# Nanobody side chains against a bacterial protein-tyrosine-phosphatase

The site on this bacterial protein-tyrosine-phosphatase posed a problem of mixed chemistry. Its helices presented leucine and valine side chains among charged and polar groups, beside a loop at the amino terminus. A nanobody had to cover the greasy surface without stranding polar atoms away from water.

Target sequence: MTAPDSTVSTVKVLFVCLGNICRSPSAEGMFRKYVVDAGLESRFEIDSAGTLDYHAGERADRRSEHAAQRRGIDISKHRARQIEPLDFERYDYILAMDKSNLANLERLCPAAHRHKLALMMSFAPTFGDEVPDPYYGDSAAFENVLDMLEKACRNFLTHIVEKQLLSSLKA

Starting nanobody: QLQLVESGGGLVQAGGSLRLSCTASGSADIMGWFRQGPGKEREFVAVISRSGRYIYYVDSVKGRFTISRDNAKNTLYLQMNSLKSEDTAVYYCAALVFRGDRVNAYWGKGTRVTVSS

Predicted starting complex, target first:
Amino acid sequence: MTAPDSTVSTVKVLFVCLGNICRSPSAEGMFRKYVVDAGLESRFEIDSAGTLDYHAGERADRRSEHAAQRRGIDISKHRARQIEPLDFERYDYILAMDKSNLANLERLCPAAHRHKLALMMSFAPTFGDEVPDPYYGDSAAFENVLDMLEKACRNFLTHIVEKQLLSSLKA
Amino acid sequence: QLQLVESGGGLVQAGGSLRLSCTASGSADIMGWFRQGPGKEREFVAVISRSGRYIYYVDSVKGRFTISRDNAKNTLYLQMNSLKSEDTAVYYCAALVFRGDRVNAYWGKGTRVTVSS
């Protein structure tokens, strides 16, 4: 059941990786860039979180900040946090960077909200199944994360636009 | 209420070109093209934002189709080149209009494109 034309509220998106310092802050920043480019910033709530609290309160990894900055994406205000039980209720899409992240989310997520969970790369599967953790890699690993996220974030935004349009056709 | 009227469909030989137009009765934030081929569900073709900075195509049409819009005329275009028989479909114009907290979706009635071999 969708409500009448008057009922499409903001779409709430949470990106999730392990520590919330490399992959998920980069995904948050990349997606926000595409949302702004589309003129849709007032229609989205966008955040990121980690499955662990080890880095809670920390900035994004400097290497991730630098790679994002080269693409015009500013994640310097990011502060890491662990996912909380309320997040599963609040967000419409909860997108895991890899299968380990997804498995952890599945263990934490109430049954009523499990349909919200997906892999980020399910939106760009020809470019890989997972966004690899770049933490122990070199600068090329961080650039590869952003390359993959560009494809996935563009496709994800289009998926949402397409879904909103197609939902008006139900009969 | 936004009205969308497509035009430019017709019969064309494979390898040929057509330009579809869609005139809107008012301004739209996001506009796009969908198509429905014989025996198929309606599928996404292309989308463009008001600024033109967000543009996306389904893989099967990349490099062959170009979406554009003229905001002064409230008109959306689809230039279709190198047409293939699998492009045969009814092509629908679609739009999203943001009204405060609401997003309204609108559709045209479609224009038929037939690509013959």

All structures, and all judgments of whether binding rose, fell or held, were computed rather than measured. Residues are numbered sequentially along each chain, not by an antibody convention. Each mutant was made from and compared with the reference, the best design up to that point.

## The helical face and its rim

Ala94→Val enlarged a binder residue that rested against the target's Leu165. Applied to the starting design, it was predicted to disfavor binding. Valine only grazed target Leu169, while binder Phe34 lost Glu162 and Leu165 and binder Arg42 lost Leu169. The branched side chain probably disturbed the fit of its neighbors.

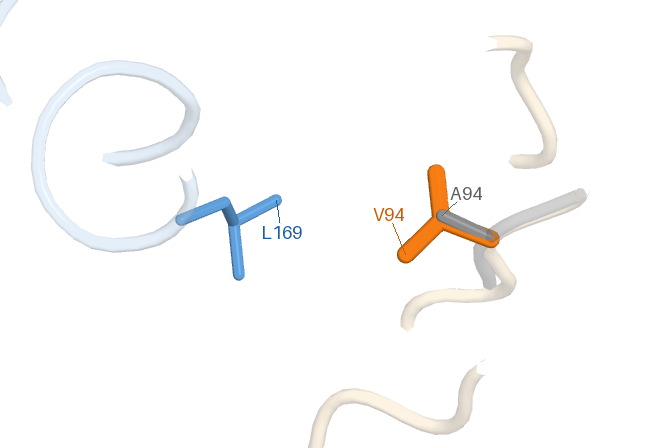
Ala94→Val near target Leu169, with the old binder laid onto the new pose, the old side chain gray, the new one orange and target residues blue. The close-ups each come from a single predicted structure, whose polar contacts are dashed; the text counts only contacts that most of the models share.

Tyr54→Trp replaced a binder ring that touched target Ala38, Leu157 and Val161 and hydrogen-bonded to Thr158. Modeling suggested that the binder gained affinity, and this mutant became the reference. Tryptophan kept the nonpolar contacts and traded the hydrogen bond for packing against Thr158 and Asp37; elsewhere, binder Arg102 formed a salt bridge with target Asp5. The broader ring probably covered this patch more fully.

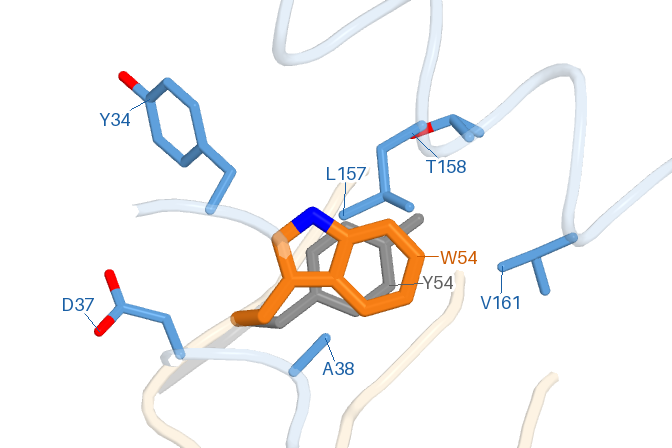
Tyr54→Trp among target Tyr34, Asp37, Ala38, Leu157, Thr158 and Val161.

Ala105→Tyr put a ring where the binder had met target Leu165 with a methyl group. The mutation was predicted to be detrimental. Tyrosine reached target Val8, Gln164, Leu165 and Ser168, but binder Trp107 lost Leu166. Crowding may have outweighed the added contacts.

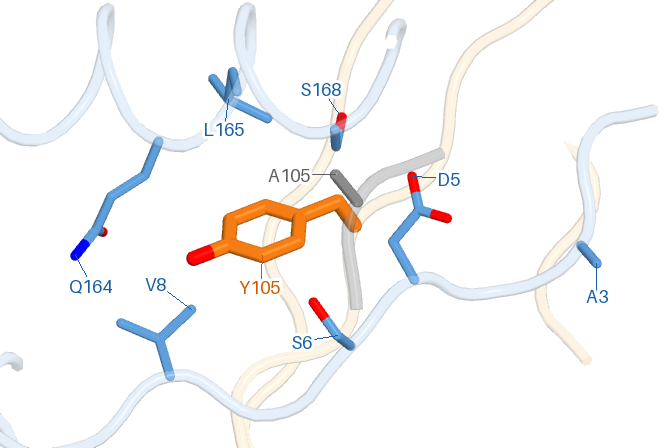
Ala105→Tyr with target Val8, Gln164, Leu165 and Ser168.

Phe98→Tyr added a hydroxyl to a binder ring lying against target Leu40 and Arg43. The mutation was modeled as strongly affinity-enhancing and was carried forward. The ring kept both contacts and gained a hydrogen bond to target Gln164, although the salt bridge from binder Arg102 disappeared. The likely advantage was a polar bond added with the ring's packing intact.

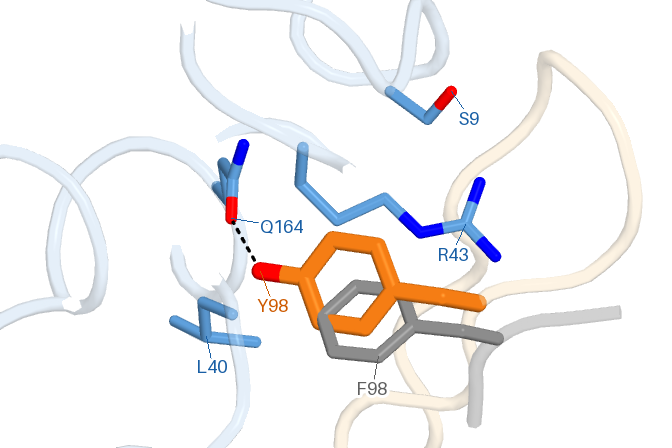
Phe98→Tyr with target Ser9, Leu40, Arg43 and Gln164.

## The margins of the interface

Ala95→Tyr enlarged a binder residue that only brushed target Leu165. Predicted affinity went down. Tyrosine engaged Leu165 no better, and binder Arg102 lost its packing against target Thr7. The ring may have been awkward to accommodate within the nanobody itself.

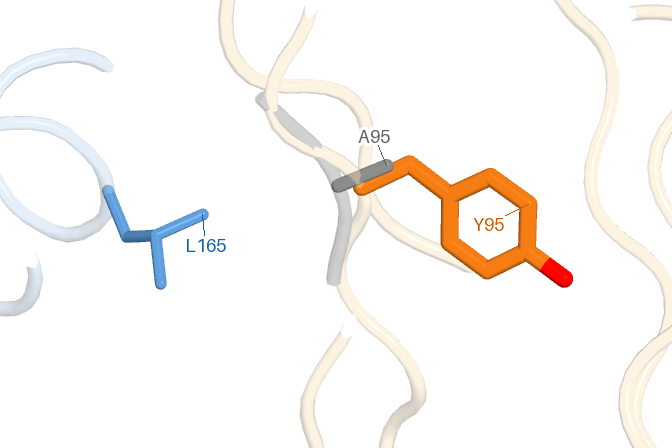
Ala95→Tyr beside target Leu165.

Arg50→Leu removed a charge from a binder position with no consistent target contact. It was computed to be binding-neutral and was not kept. Leucine found no partner either, which probably explained the indifference, although binder Tyr98 picked up target Ser9.

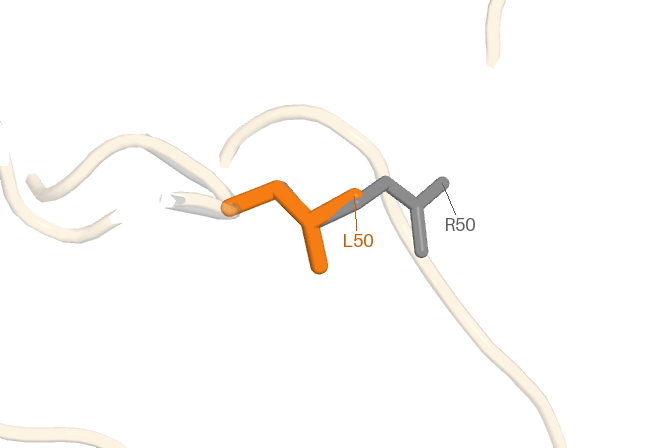
Arg50→Leu, with no target residue near enough to draw.

Val103→His altered a binder residue that skimmed target Ser6, Val8, Ser9 and Gln164. Modeling suggested that the binder retained its affinity, and the reference stood. Histidine hydrogen-bonded to the backbone of target Thr7 and lay against Thr7 and Gln164. Bonds to this loop may only have replaced bonds to water.

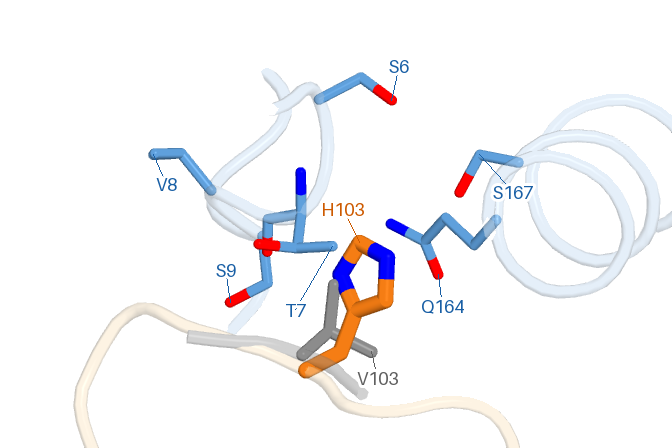
Val103→His with target Ser6, Thr7, Val8, Ser9 and Gln164.

## Close contacts with the helices

Ala105→Gly removed the binder methyl group that touched target Leu165. The predicted effect was inconsequential, so alanine stayed. The glycine backbone hydrogen-bonded to target Ser168, perhaps offsetting the lost packing.

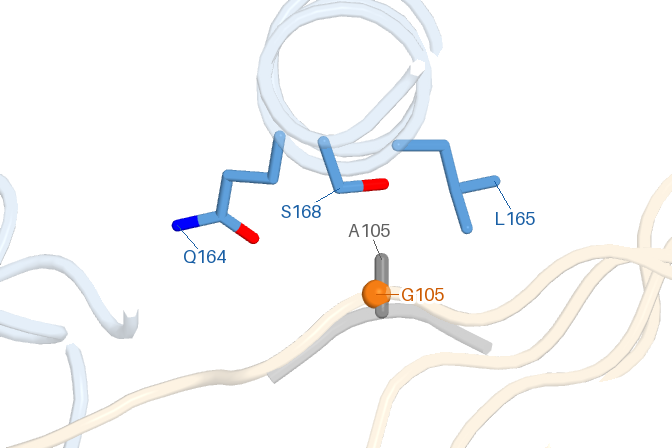
Ala105→Gly with target Gln164, Leu165 and Ser168.

Ser49→Glu replaced a binder serine that touched target Ala38 and hydrogen-bonded to the backbone of Asp37. The mutation was modeled as sharply affinity-lowering. Glutamate kept the Ala38 contact but lost the bond. A longer, negative side chain probably fitted poorly so near the acidic Asp37.

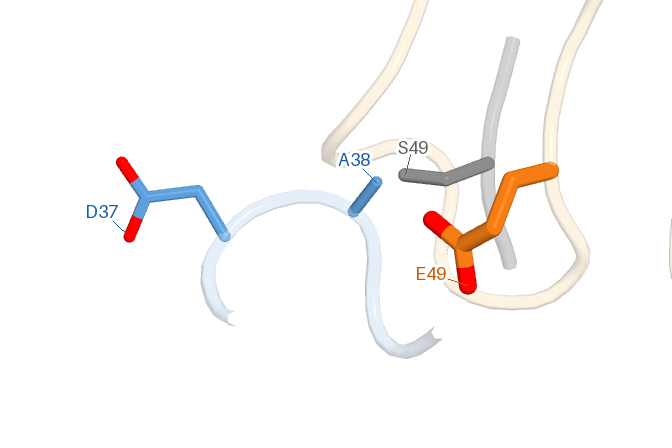
Ser49→Glu beside target Asp37 and Ala38.

Leu96→Phe introduced a ring where the binder nestled against target Gln164 and Leu165. Predicted affinity fell steeply. The mutant could not be placed reliably on the target, so its contacts offered no explanation. A rigid ring may simply have been too bulky here.

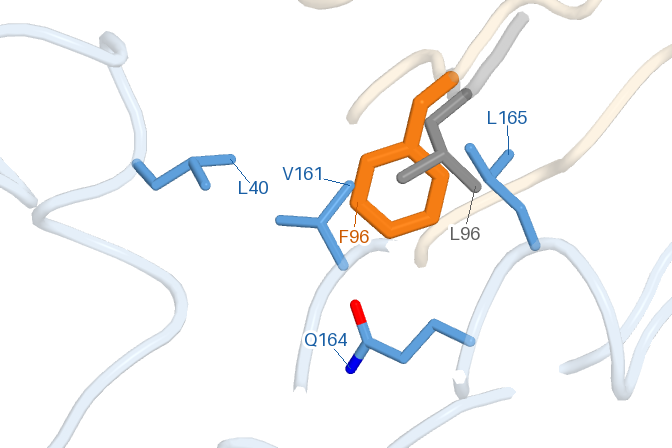
Leu96→Phe with target Leu40, Val161, Gln164 and Leu165.

Ile55→Leu changed a binder residue whose backbone hydrogen-bonded to target Arg154. Applied to the reference, it was predicted to be neutral and was set aside. The bond persisted, and binder Trp54 and Tyr98 gained contacts with target Tyr34 and Ser9, respectively. A backbone interaction presumably depended little on which isomer was attached.

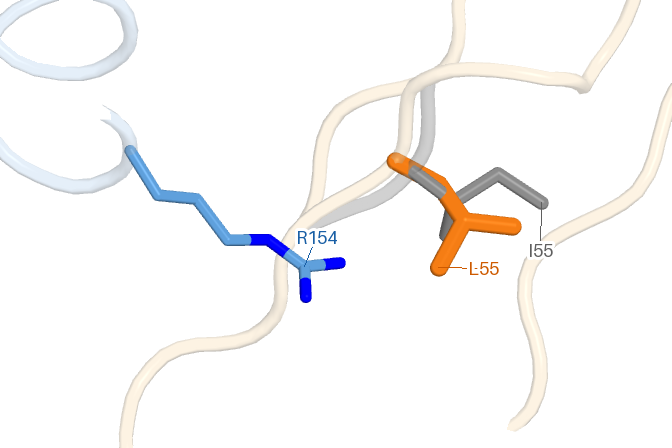
Ile55→Leu beside target Arg154.

## Target Arg43 and the amino-terminal loop

Tyr98→Asp removed the binder ring that lay against target Leu40 and Arg43 and bonded to Gln164. Modeling suggested that the binder lost affinity. Aspartate instead formed a salt bridge with target Arg43 and a hydrogen bond to Ser42. These apparently could not repay the loss of aromatic packing and the Gln164 bond.

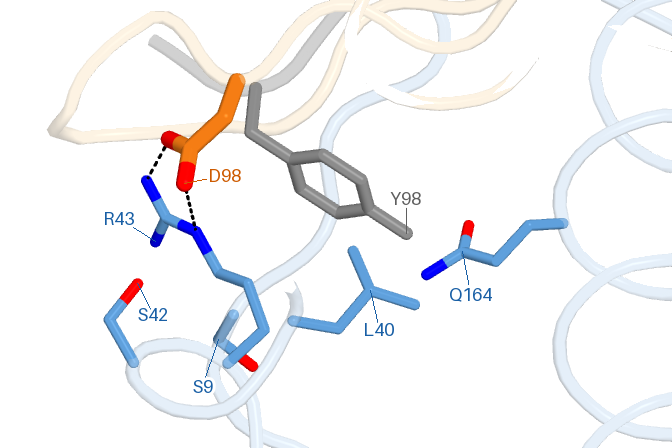
Tyr98→Asp with target Leu40, Ser42, Arg43 and Gln164.

Arg102→Gln shortened a binder side chain that touched and hydrogen-bonded to target Thr7. The computed effect was negligible, and arginine was retained. Glutamine made only glancing contact with target Ser6 and Thr7, suggesting that the original interaction had contributed little.

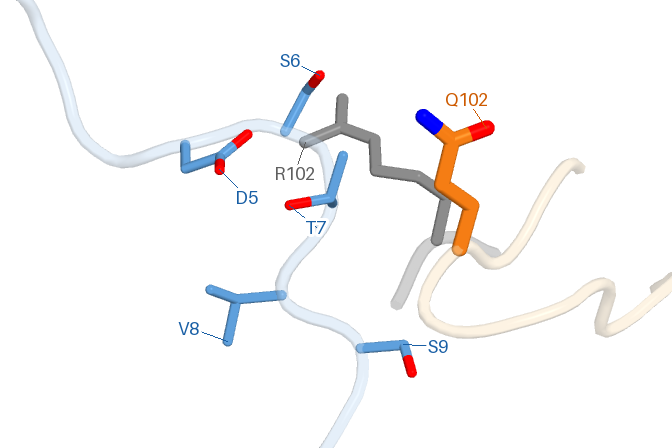
Arg102→Gln along the target loop from Asp5 to Ser9.

Gly100→Tyr added a side chain where the binder backbone hydrogen-bonded to target Arg43. The mutation was modeled as affinity-preserving and was not adopted. Tyrosine kept that bond, added others to target Asp5 and Thr7, and leaned on Thr7 and Val8, while binder Arg102 lost its Thr7 packing. The cost of ordering and desolvating the loop may have canceled the gains.

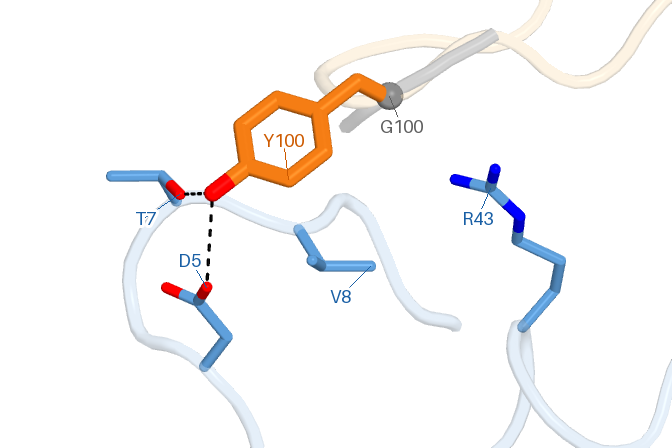
Gly100→Tyr with target Asp5, Thr7, Val8 and Arg43.

## The target helix from Arg154 to Leu165

Tyr56→Ser trimmed a binder residue that covered target Arg154, Asn155 and Thr158 and hydrogen-bonded to Asn155. Predicted affinity went up, making this mutant the reference. Serine touched Thr158 and hydrogen-bonded to it. The short side chain may have supplied the polar partner that Thr158 had lost with Tyr54→Trp.

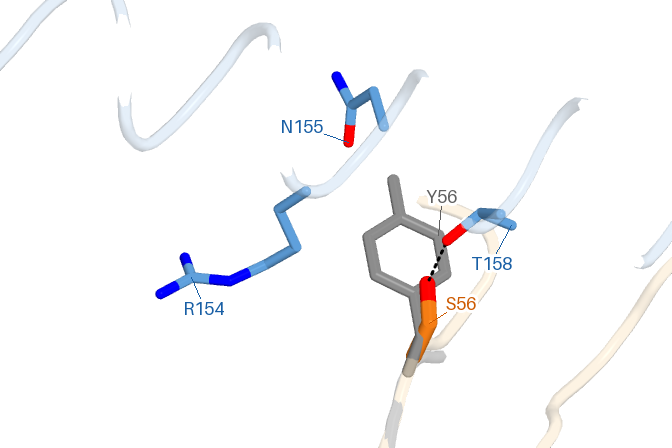
Tyr56→Ser with target Arg154, Asn155 and Thr158.

Leu96→Trp replaced the binder leucine lying against target Gln164 and Leu165. It was predicted to disfavor binding strongly. Tryptophan touched both residues and also Val161, but binder Tyr98 lost its hydrogen bond to Gln164. As with phenylalanine, excess bulk probably upset a close fit.

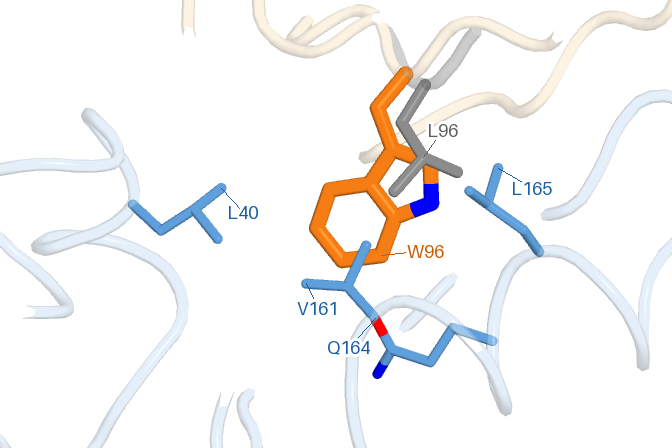
Leu96→Trp with target Leu40, Val161, Gln164 and Leu165.

## The interface as a whole

The best design was Tyr54→Trp/Tyr56→Ser/Phe98→Tyr. It was predicted to bind far better than the start, and its interface was modeled with confidence.

Final nanobody: QLQLVESGGGLVQAGGSLRLSCTASGSADIMGWFRQGPGKEREFVAVISRSGRWISYVDSVKGRFTISRDNAKNTLYLQMNSLKSEDTAVYYCAALVYRGDRVNAYWGKGTRVTVSS

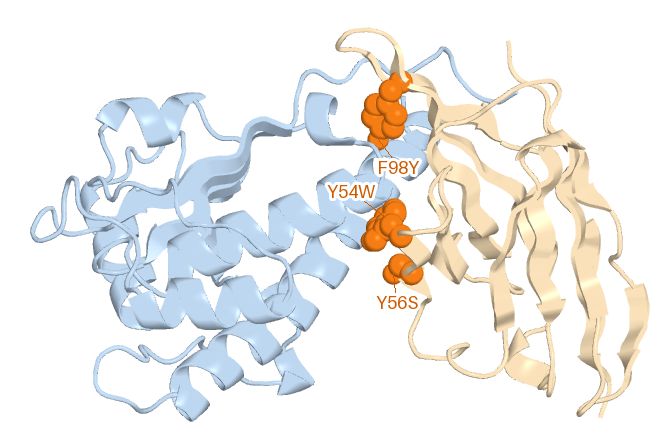
The final complex, with the target pale blue, the binder pale orange and side chains that differ from the start as orange spheres.

The predictions favored aromatic anchors on the target's helices: tryptophan at binder position 54, spanning Ala38, Leu157 and Val161, and tyrosine at 98, lying against Leu40 and Arg43 while bonding to Gln164. They also favored serines at binder positions 49 and 56, bonding to the target's Asp37 backbone and Thr158. Around target Leu165, the preferred binder residues were alanine at 94 and 95, leucine at 96, and alanine or glycine at 105. Binder Phe34, Phe44 and Trp107 also covered the helical face, but were never varied.

The changes to avoid, by these predictions, were added bulk around target Leu165 and acidic side chains at binder positions 49 and 98. Extra hydrogen bonds to the target's amino-terminal loop brought no computed benefit.